# Nanobody mutations at a helical site on a Deinococcus RidA family protein

Target, a Deinococcus RidA family protein or one domain of it: MDKALSLQARTFRIGLDSEEAAAHAGLLSRQVYLVLGRLIAELRAQQCTLRDVHRLTFLVTDIGSMGEAYECLEQLNDLNDPPAGSAVVVPALTHSGALVEVECVCSPEGTRTPAKAPQG

Starting nanobody: QVQLQESGGGLVQAGGSLRLSCAASGSISEIFDTGWYRQAPGKEREQVAGISSRGSTYYADSVKGRFTISRDNDTVYLQMNSLKPEDTAVYYCAAGLGLSRGSESGPAYWGQGTQVTVSS

Backbone model:
Amino acid sequence: MDKALSLQARTFRIGLDSEEAAAHAGLLSRQVYLVLGRLIAELRAQQCTLRDVHRLTFLVTDIGSMGEAYECLEQLNDLNDPPAGSAVVVPALTHSGALVEVECVCSPEGTRTPAKAPQG
Amino acid sequence: QVQLQESGGGLVQAGGSLRLSCAASGSISEIFDTGWYRQAPGKEREQVAGISSRGSTYYADSVKGRFTISRDNDTVYLQMNSLKPEDTAVYYCAAGLGLSRGSESGPAYWGQGTQVTVSS
């Protein structure tokens, strides 16, 4: 386990719901934007920012989509202490029409007491 | 839903200036870049400028030194100076990844476009 994960590491996976996947079927760039937007929202709910992310893994359904996944990772490389990143091709994602999902590992910043709900 | 609203187009004489504005709504600006594209009649749409949330910029060679992209919160501006008849085009605001680097990844969202006409 990475030493940066020794605090209160959290792992979650972000994808479109079934309606979104159907509505944006075939629209890879749109799905990427929606998934990244949801990633930001979930990080905030976990009291994290992108700077607290240790690892991102993009899951795509075909090799032709790997370029967009790598573009996302390159966009994130400008962060101070960027996350470890990878992209993999998988046979299928959660919903028909989904082209991309992302798995995130993050730890909330700070010295909050881990045995309690996060303190301000 | 990302929505992009352009304004500021119009008719101007060669050598003149215009300032275009792009107001974005629904976007997560922490990750996404904003770009300006243009399309002259009978030509392909081309990127003229881009800017990241961190202020990194990109300019096409044809506009370097004459155009300046900038941002103020969720509004992105394109200051166009020393305008030439060949700058006549519909200008589109766009949101995407890699637009501040001139990446081949295309935008996910486009505005409606604003006409710029430069007369001799």

The site is largely helical. One target stretch presents R30 beside the hydrophobic Y33, L36 and I40, and another presents Q75 among the acidic E71, E74 and D78. The binder meets them mainly through CDR1 and CDR3. Both chains are numbered sequentially, without an antibody numbering scheme.

All structures and binding effects described here are computed, not measured. Each design mutates the working design, meaning the best so far, and is compared with it.

## Design 1: L97->I and E104->G

In CDR3, binder L97 packs against target L36, E71, C72 and Q75, while binder E104 has no steady contact. The complex bearing both mutations is likely tighter than the starting one, and this becomes the working design.

I97 keeps those contacts except L36, and G104 grazes target E68 and E71. Binder S105 gains hydrogen bonds to target S29 and E68. Removing a carboxylate near target glutamates may let the loop settle closer, although neither mutation is tested alone.

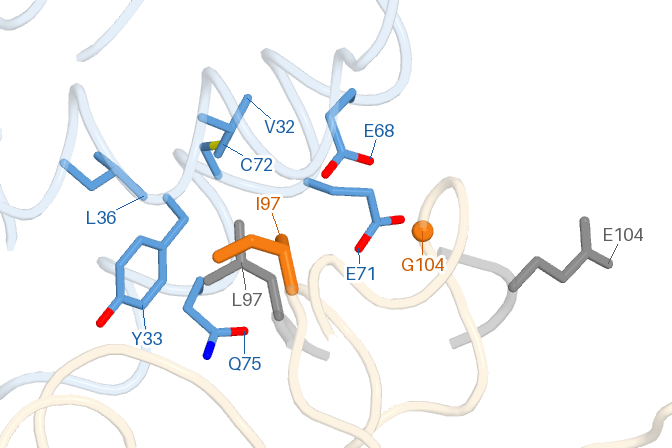
L97->I and E104->G near target E68, E71, C72 and Q75, with old side chains gray, new ones orange and target residues blue. Throughout, dashed lines are the polar contacts of just the one model drawn; the description keeps to bonds found in a majority of the models.

## Design 2: S52->N and G96->S

Binder S52 in CDR2 lies at the edge of target D78, and binder G96 in CDR3 only brushes target Q75. The pair is likely a large setback.

No reliable pose emerges. Both mutations enlarge small residues, so crowding or altered loop geometry is plausible, but either could be responsible.

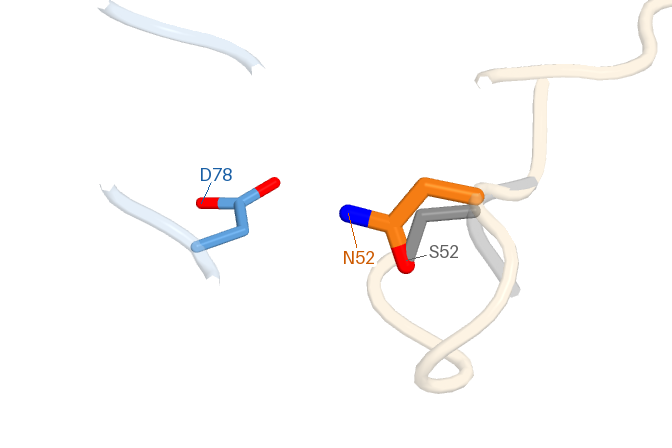
S52->N beside target D78, with the variant overlaid on the earlier pose.

## Design 3: E30->Y and S105->T

Binder E30 in CDR1 now has no steady partner, while binder S105 in CDR3 hydrogen-bonds to target S29 and E68. Predicted binding of this variant is weaker than that of the working design.

Y30 packs on target L79, and T105 keeps the hydrogen bonds while packing on target E68. However, binder I97 loses target Q75 and binder R101 loses target E74. CDR3 may shift unfavorably, through either mutation.

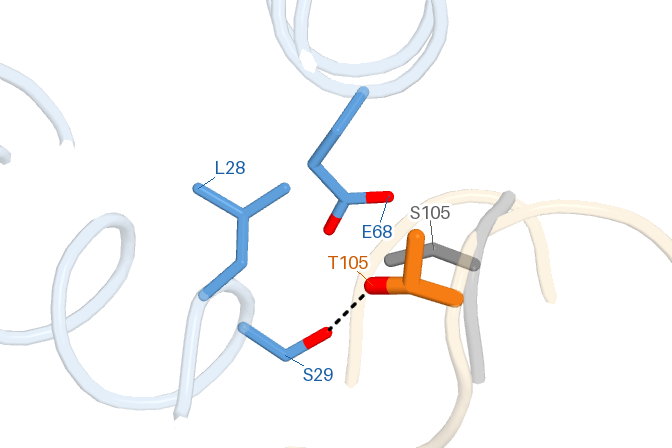
S105->T near target L28, S29 and E68.

## Design 4: S105->I and Y109->F

Binder S105 bonds to target S29 and E68, and binder Y109, late in CDR3, rests on target R30 and Y33. The complex with these mutations is likely much looser than with the working design.

The binder cannot be placed with confidence. Each mutation removes a hydroxyl, and isoleucine also brings nonpolar bulk to a polar contact. That suggests position 105, but the effects are not separated.

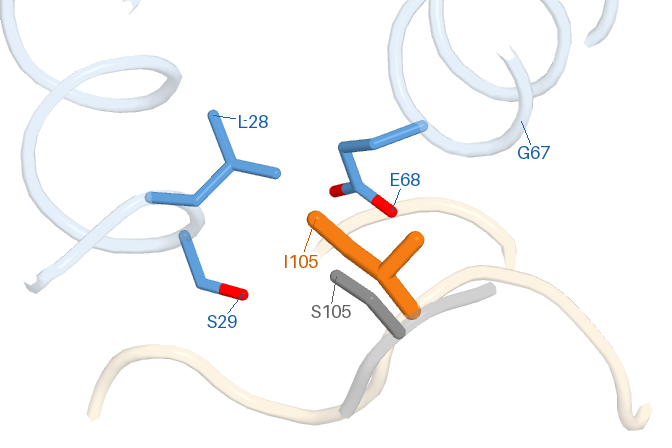
S105->I near target S29 and E68, with the variant overlaid on the earlier pose.

## Design 5: I97->S

Binder I97 packs against target E71, C72 and Q75. I97->S is likely a major step back.

The model finds no dependable pose. Serine is short and polar, and probably cannot replace the hydrophobic surface that seats CDR3 against this helix.

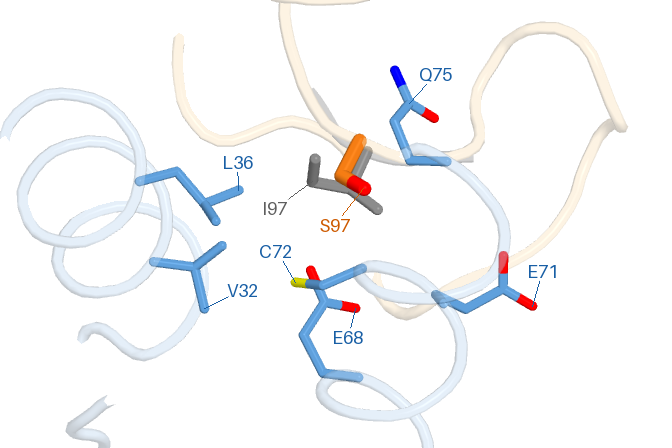
I97->S near target V32, L36, E71, C72 and Q75, with the variant overlaid on the earlier pose.

## Design 6: S56->R

Binder S56 in CDR2 makes no lasting contact with the target. The variant's binding is predicted to be stronger than that of the working design, and R56 is carried forward.

R56 forms a salt bridge with target D78. Its long, positive side chain apparently reaches a carboxylate that serine cannot, without costing another contact.

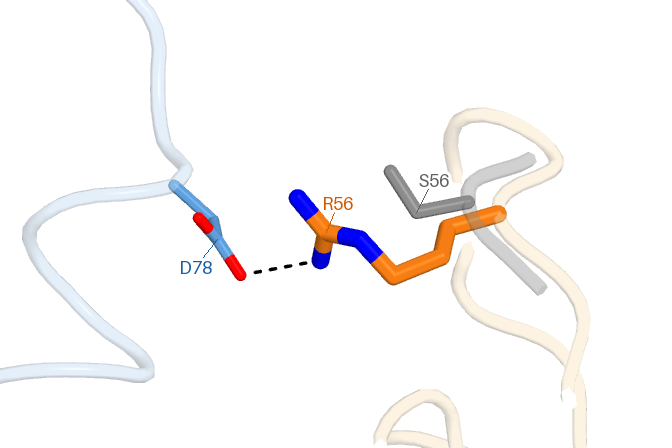
S56->R beside target D78.

## Design 7: G98->V

The backbone of binder G98 in CDR3 hydrogen-bonds to target Q75. The complex bearing G98->V is likely far looser than with the working design.

V98 packs on target E71, but the bond to Q75 disappears. Binder I97 loses target E71 and Q75, and binder R101 loses its salt bridge to E71, with new hydrogen bonds elsewhere in the loop. A branched side chain probably prevents the close approach that glycine allows.

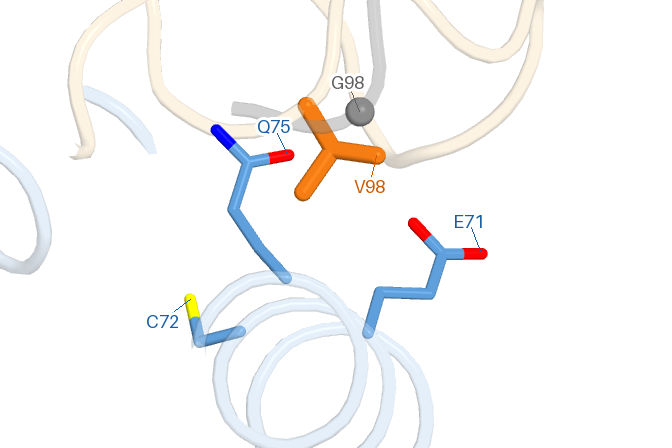
G98->V near target E71, C72 and Q75.

## Design 8: Y109->Q

Binder Y109 lies against target R30 and Y33. Y109->Q is likely a wash, and the working design keeps tyrosine.

Q109 still packs on target Y33 and hydrogen-bonds to R30, while binder G106 loses a backbone bond to target S29. A neutral polar contact seems able to stand in for the ring's packing on arginine.

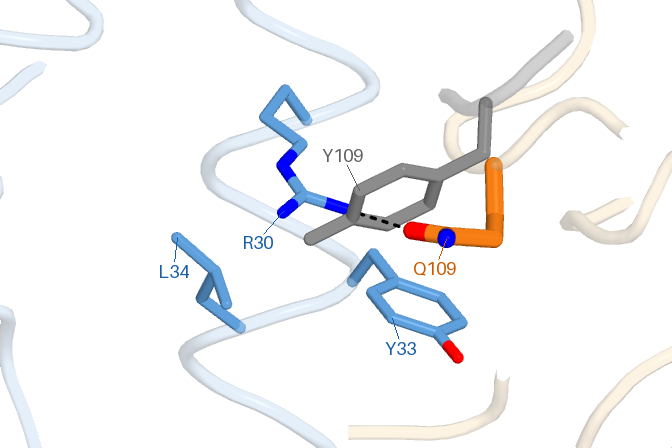
Y109->Q near target R30, Y33 and L34.

## Design 9: G96->Q and G98->N

Binder G96 lightly touches target Y33 and Q75, and binder G98 makes its backbone bond to Q75. Computed binding of the double mutant is much weaker than that of the working design.

No credible pose is obtained. The glycines flanking binder I97 may provide necessary clearance or backbone freedom. This agrees with G98->V, although position 96 is not isolated.

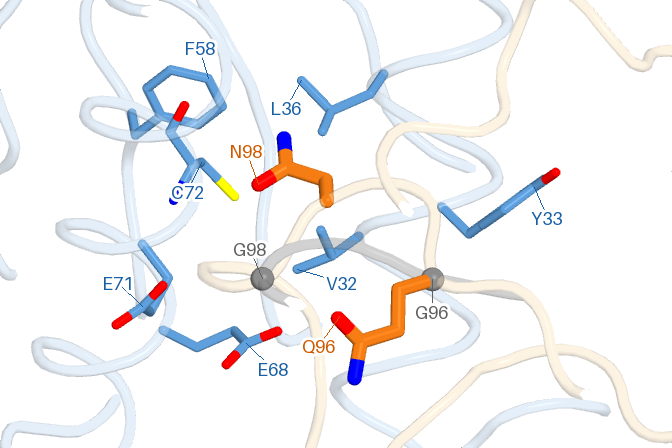
G96->Q and G98->N near target Y33, L36, E71 and C72, with the variant overlaid on the earlier pose.

## Design 10: R101->L

Binder R101 in CDR3 forms salt bridges with target E71 and D78, packs on E74 and hydrogen-bonds to Q75. The complex bearing R101->L is likely much looser than with the working design.

Its pose is left uncertain. Leucine offers neither charge nor side-chain hydrogen bonds, so the mutation probably removes a principal anchor on the acidic helix.

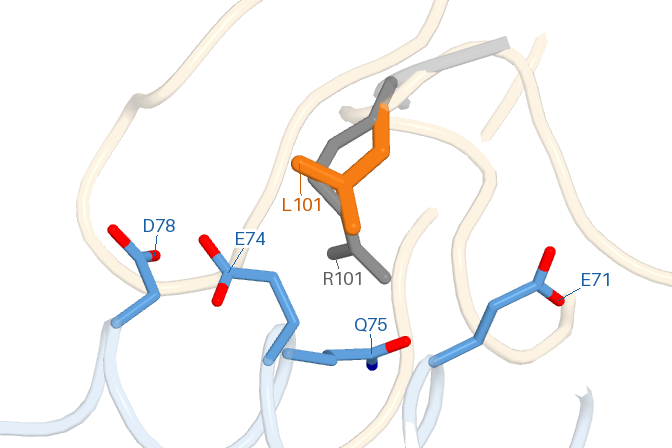
R101->L near target E71, E74, Q75 and D78.

## Design 11: S105->K

Binder S105 hydrogen-bonds to target S29 and, through both side chain and backbone, to E68. S105->K is likely a severe setback.

K105 makes salt bridges with target E68 and E71, but the serine's bonds are gone. Binder R101 loses its bridge to E71, binder I97 leaves target C72, and binder D33 approaches the like-charged target D78. Lysine may displace the loop and compete with R101, so complementary charge alone appears insufficient.

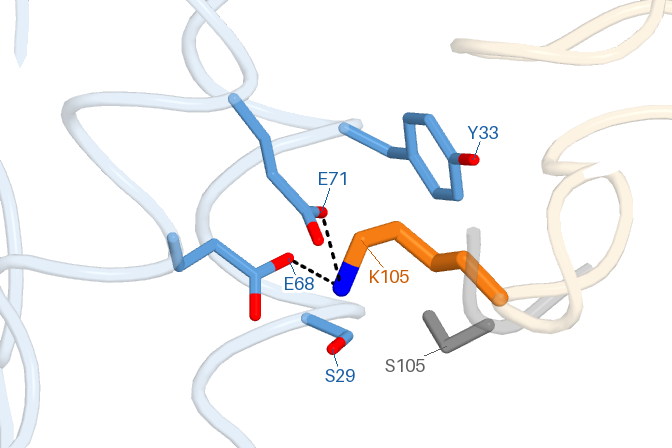
S105->K near target S29, E68 and E71, with the old binder overlaid on the new pose.

## Design 12: I28->Y

Binder I28 in CDR1 now makes only glancing contact with target Y33. Binding of the I28->Y variant is predicted to be stronger, and it becomes the working design.

Y28 has no steady target partner, so the contacts do not explain the gain. An effect on the shape of CDR1 is possible.

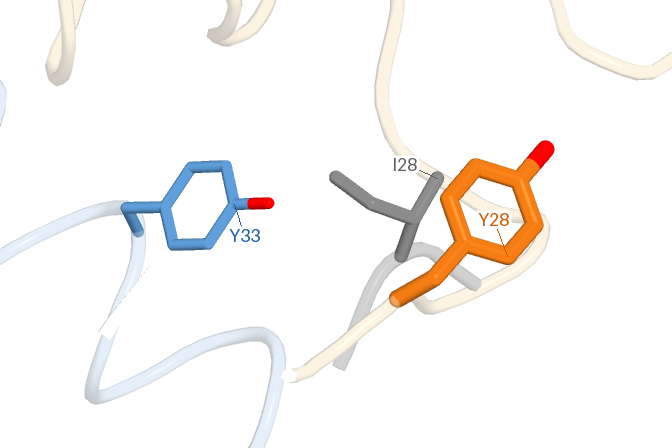
I28->Y near target Y33.

## Design 13: Y109->R

Binder Y109 packs on target R30 and Y33. The complex bearing Y109->R is likely looser than with the working design.

R109 keeps the Y33 contact but places its positive charge close to target R30, and binder I97 loses packing on target V32 and E68. Since neutral glutamine is tolerated here, repulsion is a likelier cause than loss of the ring.

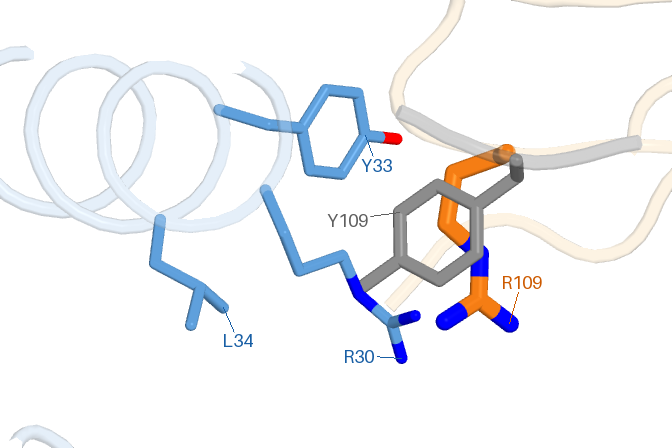
Y109->R near target R30, Y33 and L34.

## Design 14: R54->Q

Binder R54 in CDR2 packs against target D78. R54->Q is likely a step back.

Q54 scarcely reaches D78. Binder Y28 gains contact with target G37, while binder I97 loses target E68. Arginine's length and its charge near the acidic surface may both help, even without a defined salt bridge.

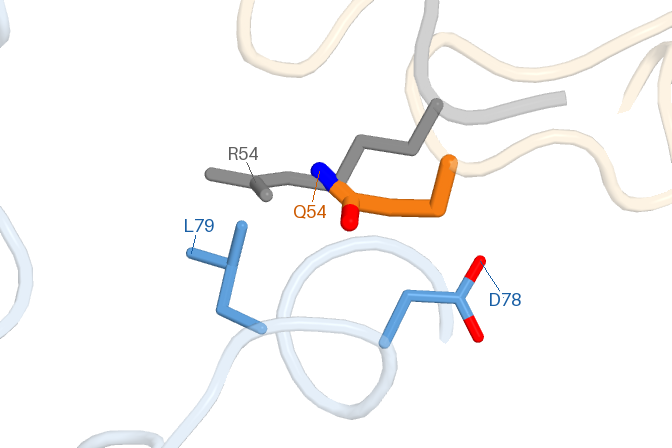
R54->Q near target D78 and L79.

## Design 15: R54->S

The same binder arginine, resting on target D78, is here replaced by serine. Modelled binding is weaker than that of the working design.

S54 hydrogen-bonds to D78, and binder F32 loses its packing on target G37. Together with R54->Q, this suggests that a neutral polar residue does not replace a long cation here, even when it bonds to the aspartate.

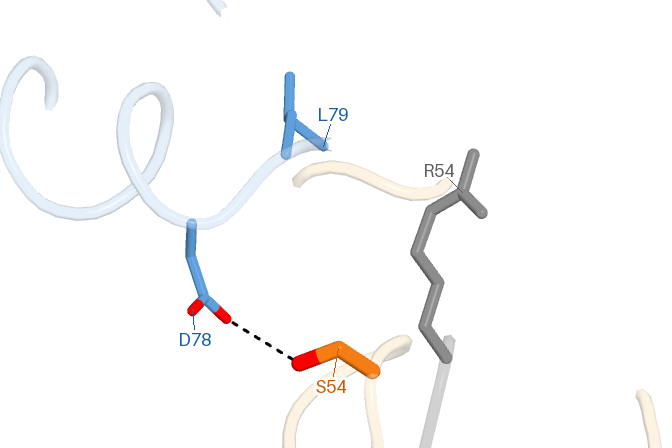
R54->S near target D78 and L79.

## Design 16: I97->H and A108->H

Binder I97 now packs among target V32, E68, E71, C72 and Q75. Binder A108, also in CDR3, touches target Y33 and makes a backbone hydrogen bond to R30. The complex bearing both histidines is likely far looser than with the working design.

No pose can be assigned with confidence. A polar ring may fit poorly in place of isoleucine or crowd the alanine's position, and the contributions cannot be separated.

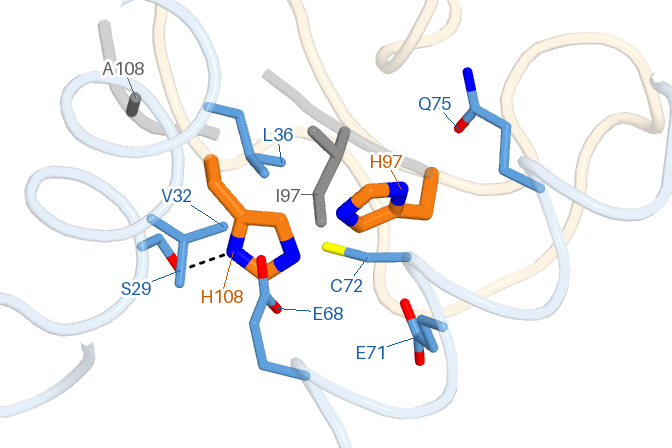
I97->H and A108->H near target S29, V32, E68, C72 and Q75, with the variant overlaid on the earlier pose.

## Design 17: G104->Q

Binder G104 skims target E68 and E71. G104->Q is likely a setback.

Q104 finds no steady partner, while binder I97 loses its packing on target E68 and binder S105 its backbone bond to that residue. Glutamine is uncharged, so glycine's small size or flexibility probably matters here, beyond any benefit from removing the original charge.

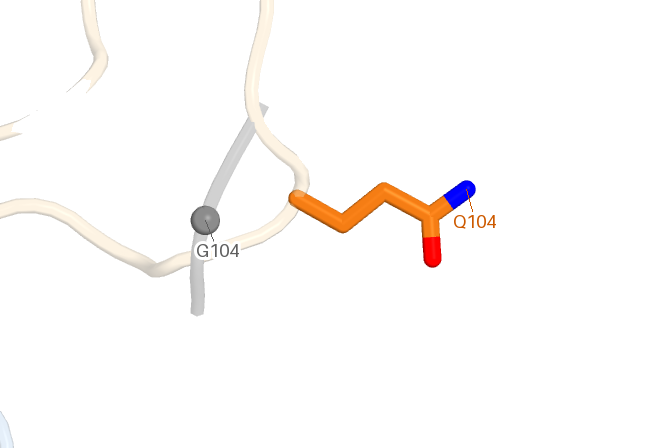
G104->Q, with the old binder overlaid on the new pose and no target residue close enough to draw.

## The final design

The best design overall is design 12, which carries I28->Y, S56->R, L97->I and E104->G. Its modelled interface is confident, and its predicted binding is far stronger than that of the starting nanobody.

Final sequence: QVQLQESGGGLVQAGGSLRLSCAASGSYSEIFDTGWYRQAPGKEREQVAGISSRGRTYYADSVKGRFTISRDNDTVYLQMNSLKPEDTAVYYCAAGIGLSRGSGSGPAYWGQGTQVTVSS

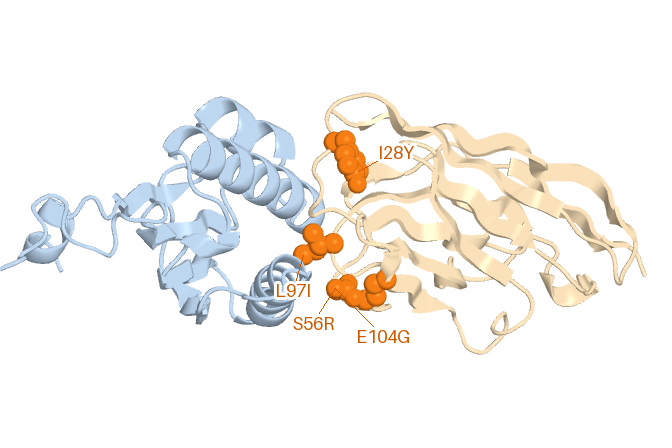
The final complex, with the target pale blue, the binder pale orange and side chains that differ from the start as orange spheres.

## What the target wants from a binder

On the acidic helix, the predictions favor well-placed arginines: binder R101 across target E71, E74 and Q75, and binder R54 and R56 at target D78. Beside them, binder position 97 needs a hydrophobic side chain such as isoleucine against target V32 and C72. Glycine is preferred at binder 98 and 104, and possibly 96, and serine at 105 for hydrogen bonding to target E68.

On the other helix, binder I31 and F32 cover target Y33, L36 and I40, though neither is varied here. Binder A108 and Y109 meet target R30 and Y33, with glutamine an apparently equal choice at 109. Tyrosine is favored at binder 28 for reasons the contacts leave open.

The predictions argue against serine at binder 97, bulk at the CDR3 glycines, neutral replacements for R54 or R101, and a positive charge facing target R30. Even a new salt bridge, as with lysine at 105, can be unfavorable when existing CDR3 contacts are lost in exchange.